Interviewer: The target is a KaiA C-terminal domain-containing protein from the Bacteroidota/Chlorobiota group: MTDYRYILSDLKKHLQNKYGNSIKDVILFGSRARGDSMEFSDYDILIVLNTNYSWRDEDKILDLCYDIDLKYNILIDAHLISKNELNTIRGRQPVFINAIKSGIYA

The starting nanobody, numbered sequentially along its chain, is: QVQLVESGGGLVQAGGSLRLSCAASGSIFSIYRMGWYRQAPGKQRELVAAIYRGGDTLYGDFVKGRFTISRGNAKNTVYLQMNSLSVEDTAVYYCAASLRLPDEPFEKYWGQGTQVTVSS

Modelled complex:
Amino acid sequence: MTDYRYILSDLKKHLQNKYGNSIKDVILFGSRARGDSMEFSDYDILIVLNTNYSWRDEDKILDLCYDIDLKYNILIDAHLISKNELNTIRGRQPVFINAIKSGIYA
Amino acid sequence: QVQLVESGGGLVQAGGSLRLSCAASGSIFSIYRMGWYRQAPGKQRELVAAIYRGGDTLYGDFVKGRFTISRGNAKNTVYLQMNSLSVEDTAVYYCAASLRLPDEPFEKYWGQGTQVTVSS
């Protein structure tokens, strides 16, 4: 299996090719980040954006993750949050806090 | 807000075939990906196959061309055609749906599972 660090780097590059500076962080979290996953476990990925985004942007970003799914024969469970949302009630949810605190950054 | 109902599991002899079905109801227009996972006793759940709204598919490496995922005409039903079954395929098979929702965390819904047992 391809090294997850390579996959994360490629995903970040792929997102940045379309969204440039809007892509702040790409973070692997969940069972794969903890090292307790099976080979075919899903990739829990948090994508942090520097800019606000619409649901149409969300759709496009998920389609870009999809390209990586097909390229590496993996399944990404993608989550999006903007930098501005991190200090709101949304950003205080455990899924975002734990990913940012303990995840593996691309 | 999505319910998934699996059917088609059962007992089959090695070398045989089964066809699993999964029907989704509820907020189905938000579903962008459906798939099948399996879990054998004492093992972690693993991806068998997934199909995206656009029709692209993925398969676990162990499938090796034996299984085919497909979508029904209404796009709220997925099938898993399983051929050339072996004892190693014995597991509970789960349907899953991945939703794309505005302003919500990624949500994944699971069915209750259907048992597939392959006898030698």
């Amino acid at each position: 299996m391809t090294d997850y660090r390579y996959i994360l780097s490629d995903l970040k590059k792929h997102l940045q090719n379309k969204y440039g500076n809007s892509i702040k962080d790409v973070i692997l979290f969940g069972s794969r980040a903890r090292g307790d996953s099976m080979e075919f476990s899903d990739y829990d990925i948090l994508i942090v954006l520097n800019t606000n985004y619409s649901w149409r942007d969300e759709d496009k970003i998920l389609d870009l993750c999809y390209d990586i799914d097909l390229k590496y024969n993996i399944l990404i469970d993608a989550h999006l949050i903007s930098k501005n949302e991190l200090n709101t009630i949304r950003g205080r949810q455990p899924v975002f806090i734990n990913a940012i605190k303990s995840g593996i950054y691309a | 807000q999505v319910q998934l109902v699996e059917s088609g599991g059962g007992l089959v002899q090695a070398g045989g075939s089964l066809r699993l079905s999964c029907a989704a109801s509820g907020s189905i227009f938000s579903i962008y990906r459906m798939g099948w996972y399996r879990q054998a006793p004492g093992k972690q759940r693993e991806l068998v196959a997934a199909i995206y709204r656009g029709g692209d598919t993925l398969y676990g490496d162990f499938v090796k061309g034996r299984f085919t995922i497909s979508r029904g005409n209404a796009k709220n039903t997925v099938y898993l055609q399983m051929n050339s079954l072996s004892v190693e395929d014995t597991a509970v098979y789960y349907c899953a749906a991945s939703l794309r929702l505005p302003d919500e965390p990624f949500e994944k819904y699971w069915g209750q599972g259907t048992q597939v047992t392959v006898s030698s």

Designer: All structures and outcomes here come from computation, not experiment.

Interviewer: Does the first swap, F106V in CDR3, reduce the binder's predicted affinity?

Designer: Yes, predicted affinity decreases. F106 rests against the target's D77 and H79, whereas the smaller valine only grazes A78 and H79, probably too short to cover that surface.

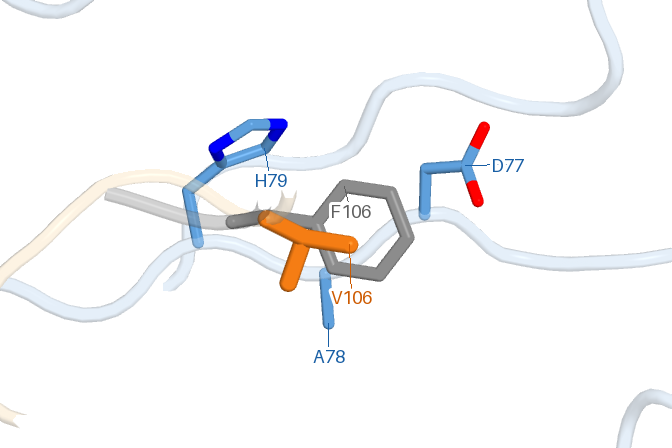
F106V near target D77, A78 and H79, with the old side chain gray, the new one orange and target residues blue. In every panel, a dashed line is a polar contact in that particular model; the description keeps to bonds found in a majority of the models.

Interviewer: In what direction, if any, would D56W in CDR2 move binding?

Designer: Sharply downward, by prediction. D56 lies against the target's L70, and the variant has no reliable pose. Tryptophan may be too bulky here.

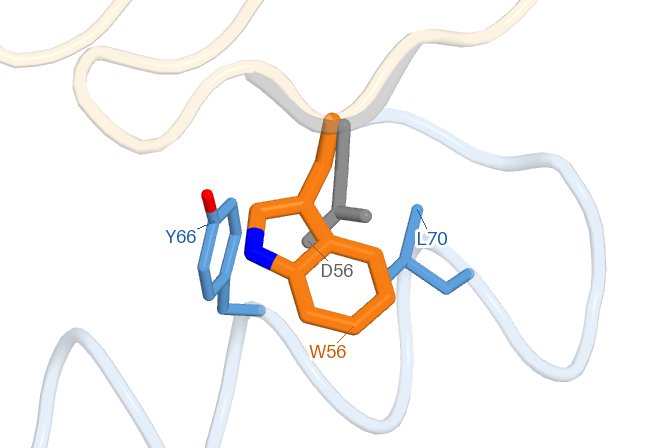
D56W laid onto the parent's pose, beside target Y66 and L70.

Interviewer: Would Y52K, also in CDR2, be expected to bind less well than the parent sequence?

Designer: Yes, much weaker binding is predicted. Y52 packs against the target's Y66 and D69 and hydrogen-bonds to D69. Lysine yields no dependable pose, suggesting that a complementary charge cannot replace the ring.

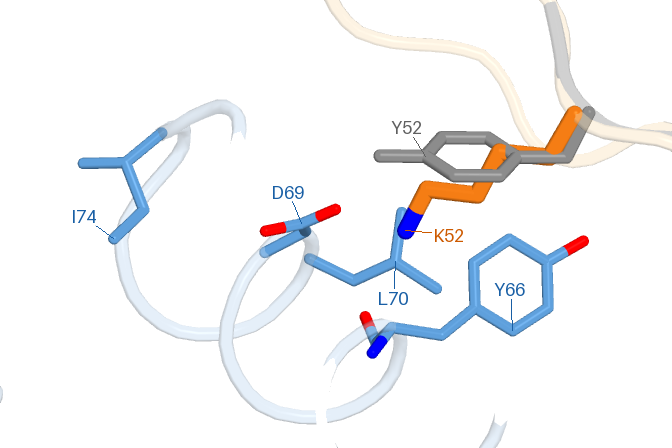
Y52K laid onto the parent's pose, among target Y66, D69, L70 and I74.

Interviewer: Is Y32Q in CDR1 an upgrade?

Designer: Yes, a large predicted upgrade, and it joins the parent sequence. Tyrosine only brushes the target's I76, while glutamine hydrogen-bonds to D59 and lies against Y66. The pose shifts: binder R53 gains a salt bridge to target D63 and binder R33 meets Y66, though some contacts go, including binder Y59's hydrogen bond to target N73. The benefit may come from this resettling as well as from the amide itself.

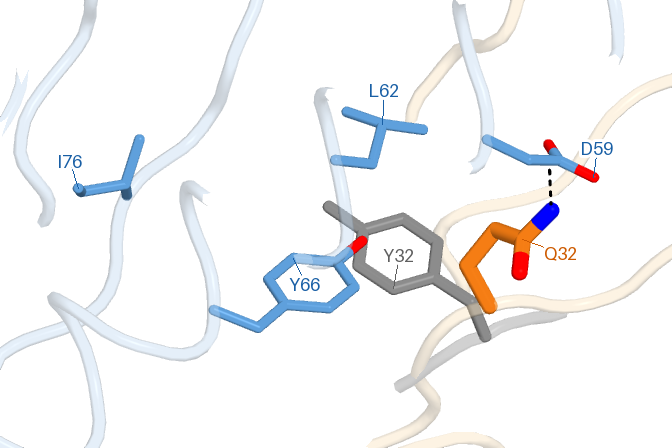
Y32Q with target D59, L62, Y66 and I76.

Interviewer: On this new parent sequence, does F106V reduce modelled affinity?

Designer: Yes, computed affinity falls steeply. F106 now sits against the target's E58 and L62, its backbone hydrogen-bonded to E58. With valine no convincing pose emerges, so this parent seems to depend on the ring.

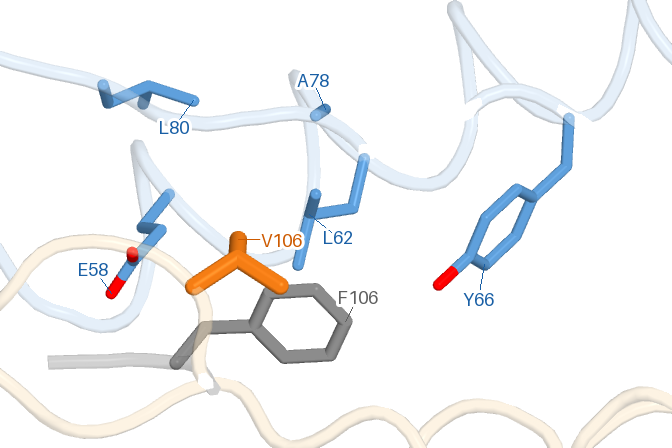
F106V laid onto the parent's pose, near target E58, L62 and Y66.

Interviewer: Which way, if any, would K108S in CDR3 move binding?

Designer: Far downward, in the prediction. K108 forms salt bridges with the target's D42 and D77, which the short, neutral serine hardly reaches. Binder R33 also loses its bridge to D77, so these acids are probably left poorly compensated.

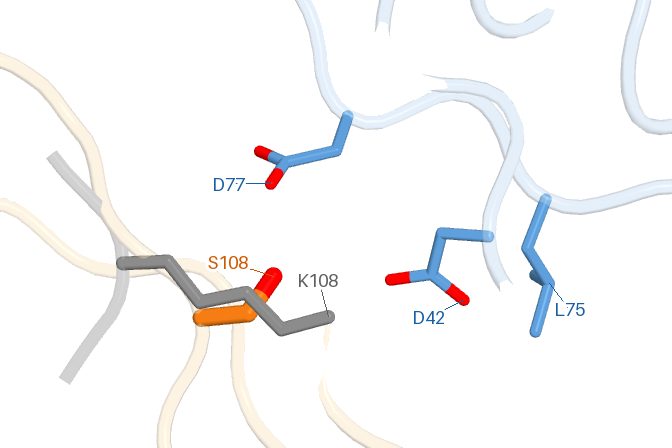
K108S with target D42, L75 and D77.

Interviewer: Is Y52V predicted to bind less well than the parent sequence?

Designer: Yes, much weaker binding is expected. Valine still touches the target's Y66 but gives up both the packing and the hydrogen bond with D69, and binder K108 loses its bridge to target D77. A small hydrophobic group is apparently not enough.

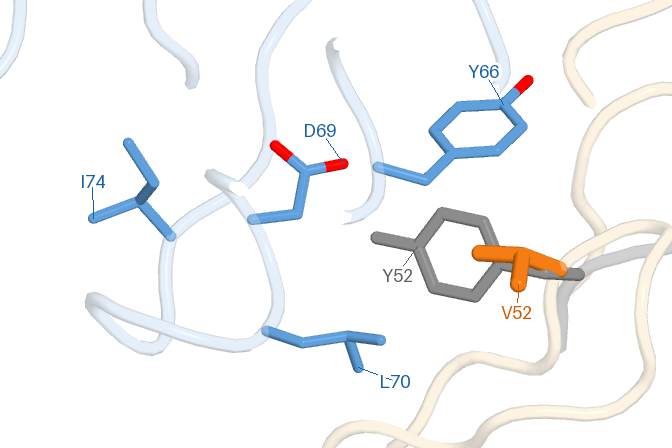
Y52V with target Y66, D69, L70 and I74.

Interviewer: Is R53H in CDR2 an upgrade?

Designer: No, more of a predicted sidegrade, so arginine stays. R53 bridges to the target's D59 and D63, while histidine makes a hydrogen bond to D63. A polar link to that acid may suffice.

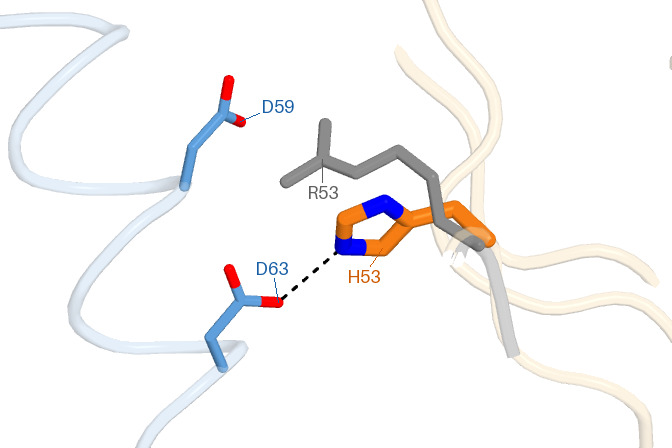
R53H with target D59 and D63.

Interviewer: Does R53K reduce predicted affinity?

Designer: No, modelled affinity seems steady, and the parent sequence is unchanged. Lysine keeps the bridge to target D63 but not D59. Binder Q44 also loses hydrogen bonds to the target backbone at D36 and M38, at little apparent cost.

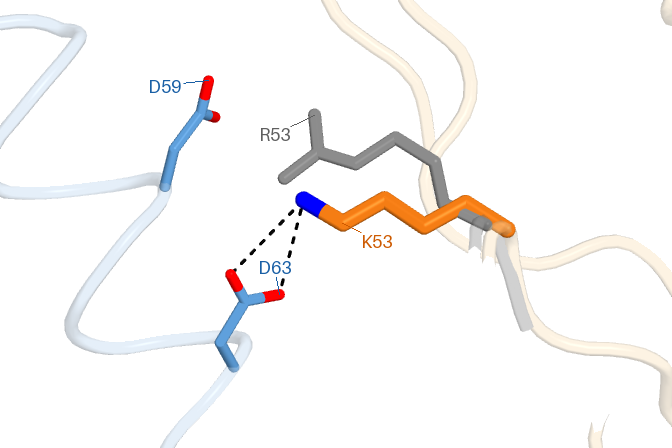
R53K with target D59 and D63.

Interviewer: In what direction, if any, would R100G in CDR3 move binding?

Designer: Steeply downward, as computed. R100 lies against the target's W55 and pairs with E58 and D59. Glycine removes that side chain and may loosen the loop, and the variant cannot be placed with confidence.

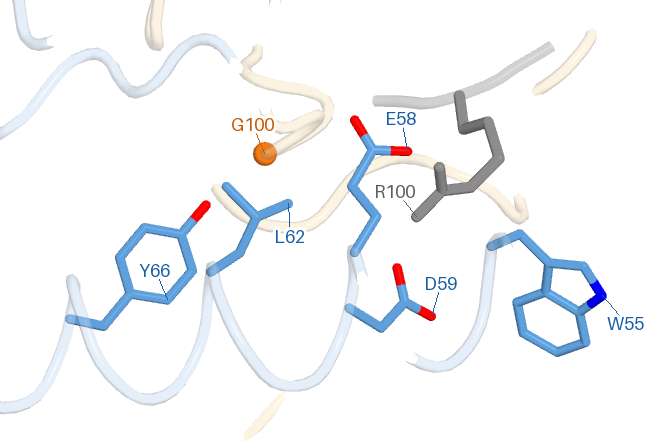
R100G laid onto the parent's pose, near target W55, E58 and D59.

Interviewer: Would weaker binding be expected from Y52E?

Designer: Yes, far weaker binding is predicted, with no trustworthy pose. Glutamate removes the ring that meets the target's Y66 and would bring a negative charge toward D69, the tyrosine's hydrogen-bond partner.

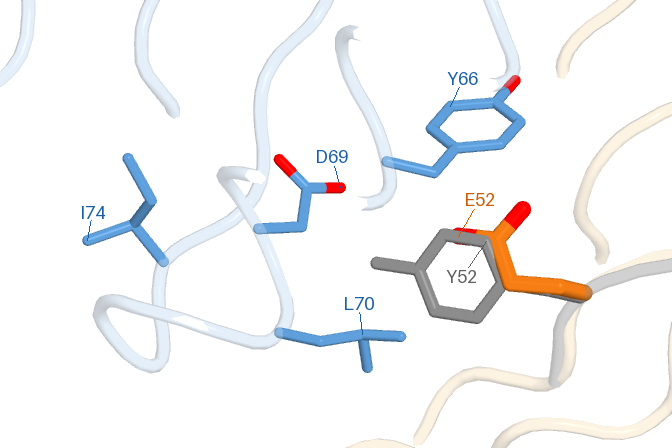
Y52E laid onto the parent's pose, among target Y66, D69, L70 and I74.

Interviewer: Is S98W in CDR3 an upgrade?

Designer: Yes, a predicted upgrade, and it is carried forward. Serine scarcely reaches the target's Y66, whereas tryptophan covers L75 and hydrogen-bonds to D77. Its broad ring and NH seem to suit a strand with a leucine near an acid, outweighing binder R33's lost bridge to D77.

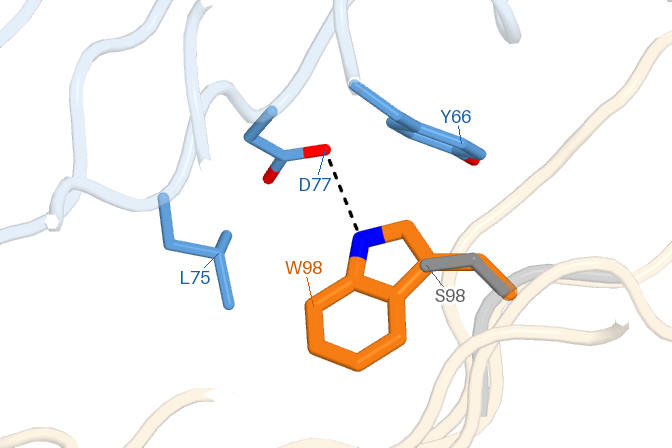
S98W with target Y66, L75 and D77.

Interviewer: Does Q32E reduce computed affinity?

Designer: Yes, predicted affinity drops. Contact with the target's Y66 survives, but the hydrogen bond to D59 gives way to a negative charge near D59 and D63. Since the shape hardly changes, charge is the likely cause.

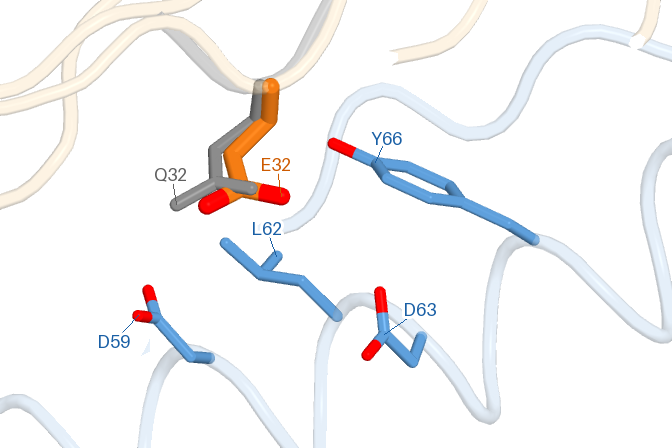
Q32E with target D59, L62, D63 and Y66.

Interviewer: Which way, if any, would D56E move binding?

Designer: Neither; predicted binding stays put, and aspartate remains. Both acids rest against the target's L70, so there seems to be room for a little extra length.

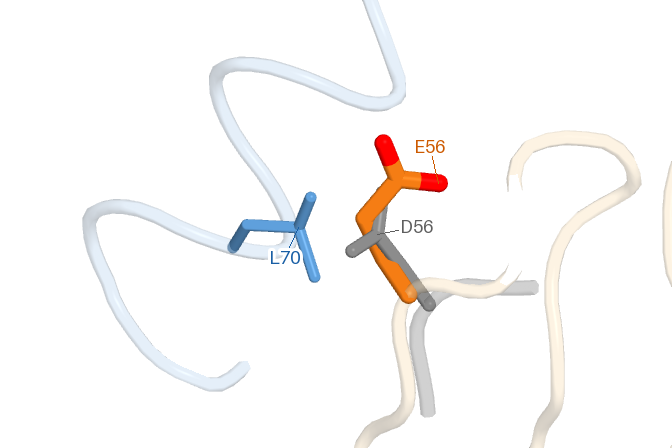
D56E with target L70.

Interviewer: Would W98K be expected to bind less well than the parent sequence?

Designer: Yes, weaker binding is expected. Lysine bridges to the target's D77 and hydrogen-bonds to the backbone of A78, but leaves L75. Binder K108 and R100 also lose their bridges to target D77 and D59, respectively. The new charge may merely compete for an acid that already has a partner.

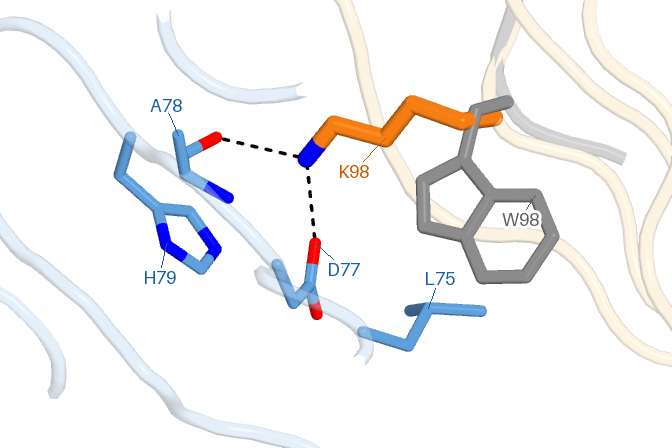
W98K with target L75, D77, A78 and H79.

Interviewer: Is R100E an upgrade?

Designer: No, a predicted downgrade. Packing against the target's W55 disappears, and the salt bridges to E58 and D59 turn into likely repulsion.

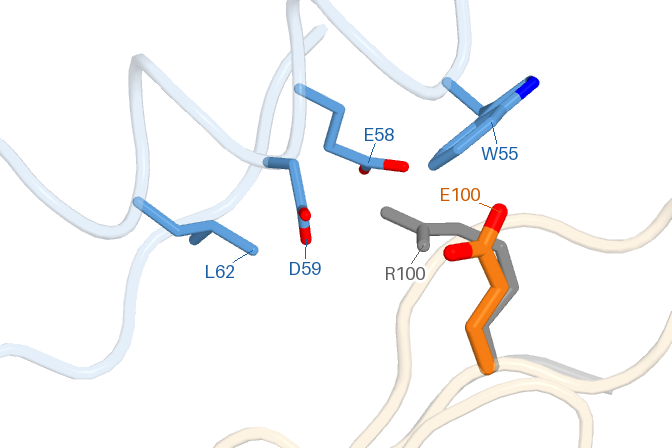
R100E with target W55, E58, D59 and L62.

Interviewer: With Y32Q+S98W in the parent sequence, does F106V reduce modelled affinity?

Designer: No, predicted affinity increases, and the swap is kept. Here F106 packs only against the target's L62. Valine meets both E58 and L62 and its backbone hydrogen-bonds to E58, while binder R53 gains packing against target D59. Only S98W separates this parent from the one where valine fares far worse, so W98 may anchor the loop and make the ring at 106 dispensable.

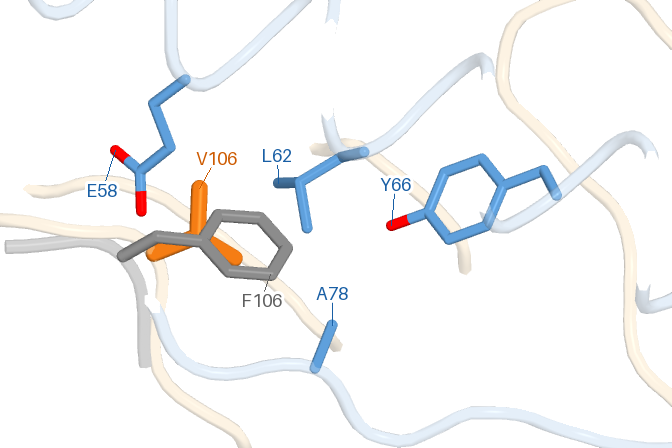
F106V with target E58, L62, Y66 and A78.

Interviewer: In what direction, if any, would E107D in CDR3 move binding?

Designer: No direction; computed binding holds, and glutamate stays. E107 only skims the target's R90 and aspartate makes no lasting contact, so there is probably little to lose.

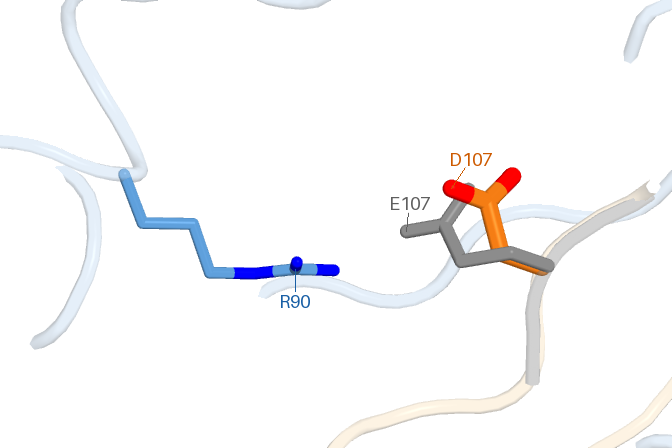
E107D with target R90.

Interviewer: Which design ranks best across the trials?

Designer: Y32Q+S98W+F106V, predicted to bind far better than the start, with a confidently modelled interface: QVQLVESGGGLVQAGGSLRLSCAASGSIFSIQRMGWYRQAPGKQRELVAAIYRGGDTLYGDFVKGRFTISRGNAKNTVYLQMNSLSVEDTAVYYCAAWLRLPDEPVEKYWGQGTQVTVSS

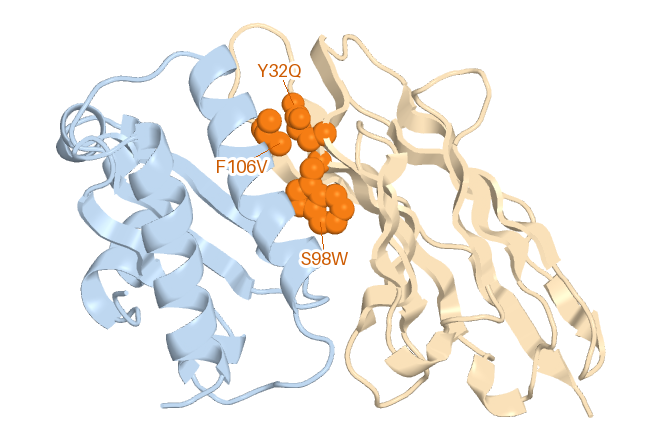
The final complex, with the target pale blue, the binder pale orange and the side chains of Y32Q+S98W+F106V as orange spheres.

Interviewer: What does this target want from a binder?

Designer: The predictions favor hydrogen-bond donors and positive charges facing its acids, combined with packing on nearby aromatic and leucine side chains. Along the target's helix, that means a neutral amide at binder position 32 for D59, tyrosine at 52 for Y66 and D69, and arginine at 100 for W55, E58 and D59. Around the strand, they favor tryptophan at 98 for L75 and D77, and lysine at 108 for D77 and the loop residue D42. Binder R33 spans helix and strand, though no trial tests it.

Binder position 53 accepts arginine, lysine or histidine, and 56 and 107 accept either acid. Valine at 106 is favored only once W98 is present, so a swap has to be judged with its neighbours. The predictions argue against acids at 32, 52 and 100, tryptophan at 56, losing the ring at 52, and cutting back the long basic side chains at 100 and 108.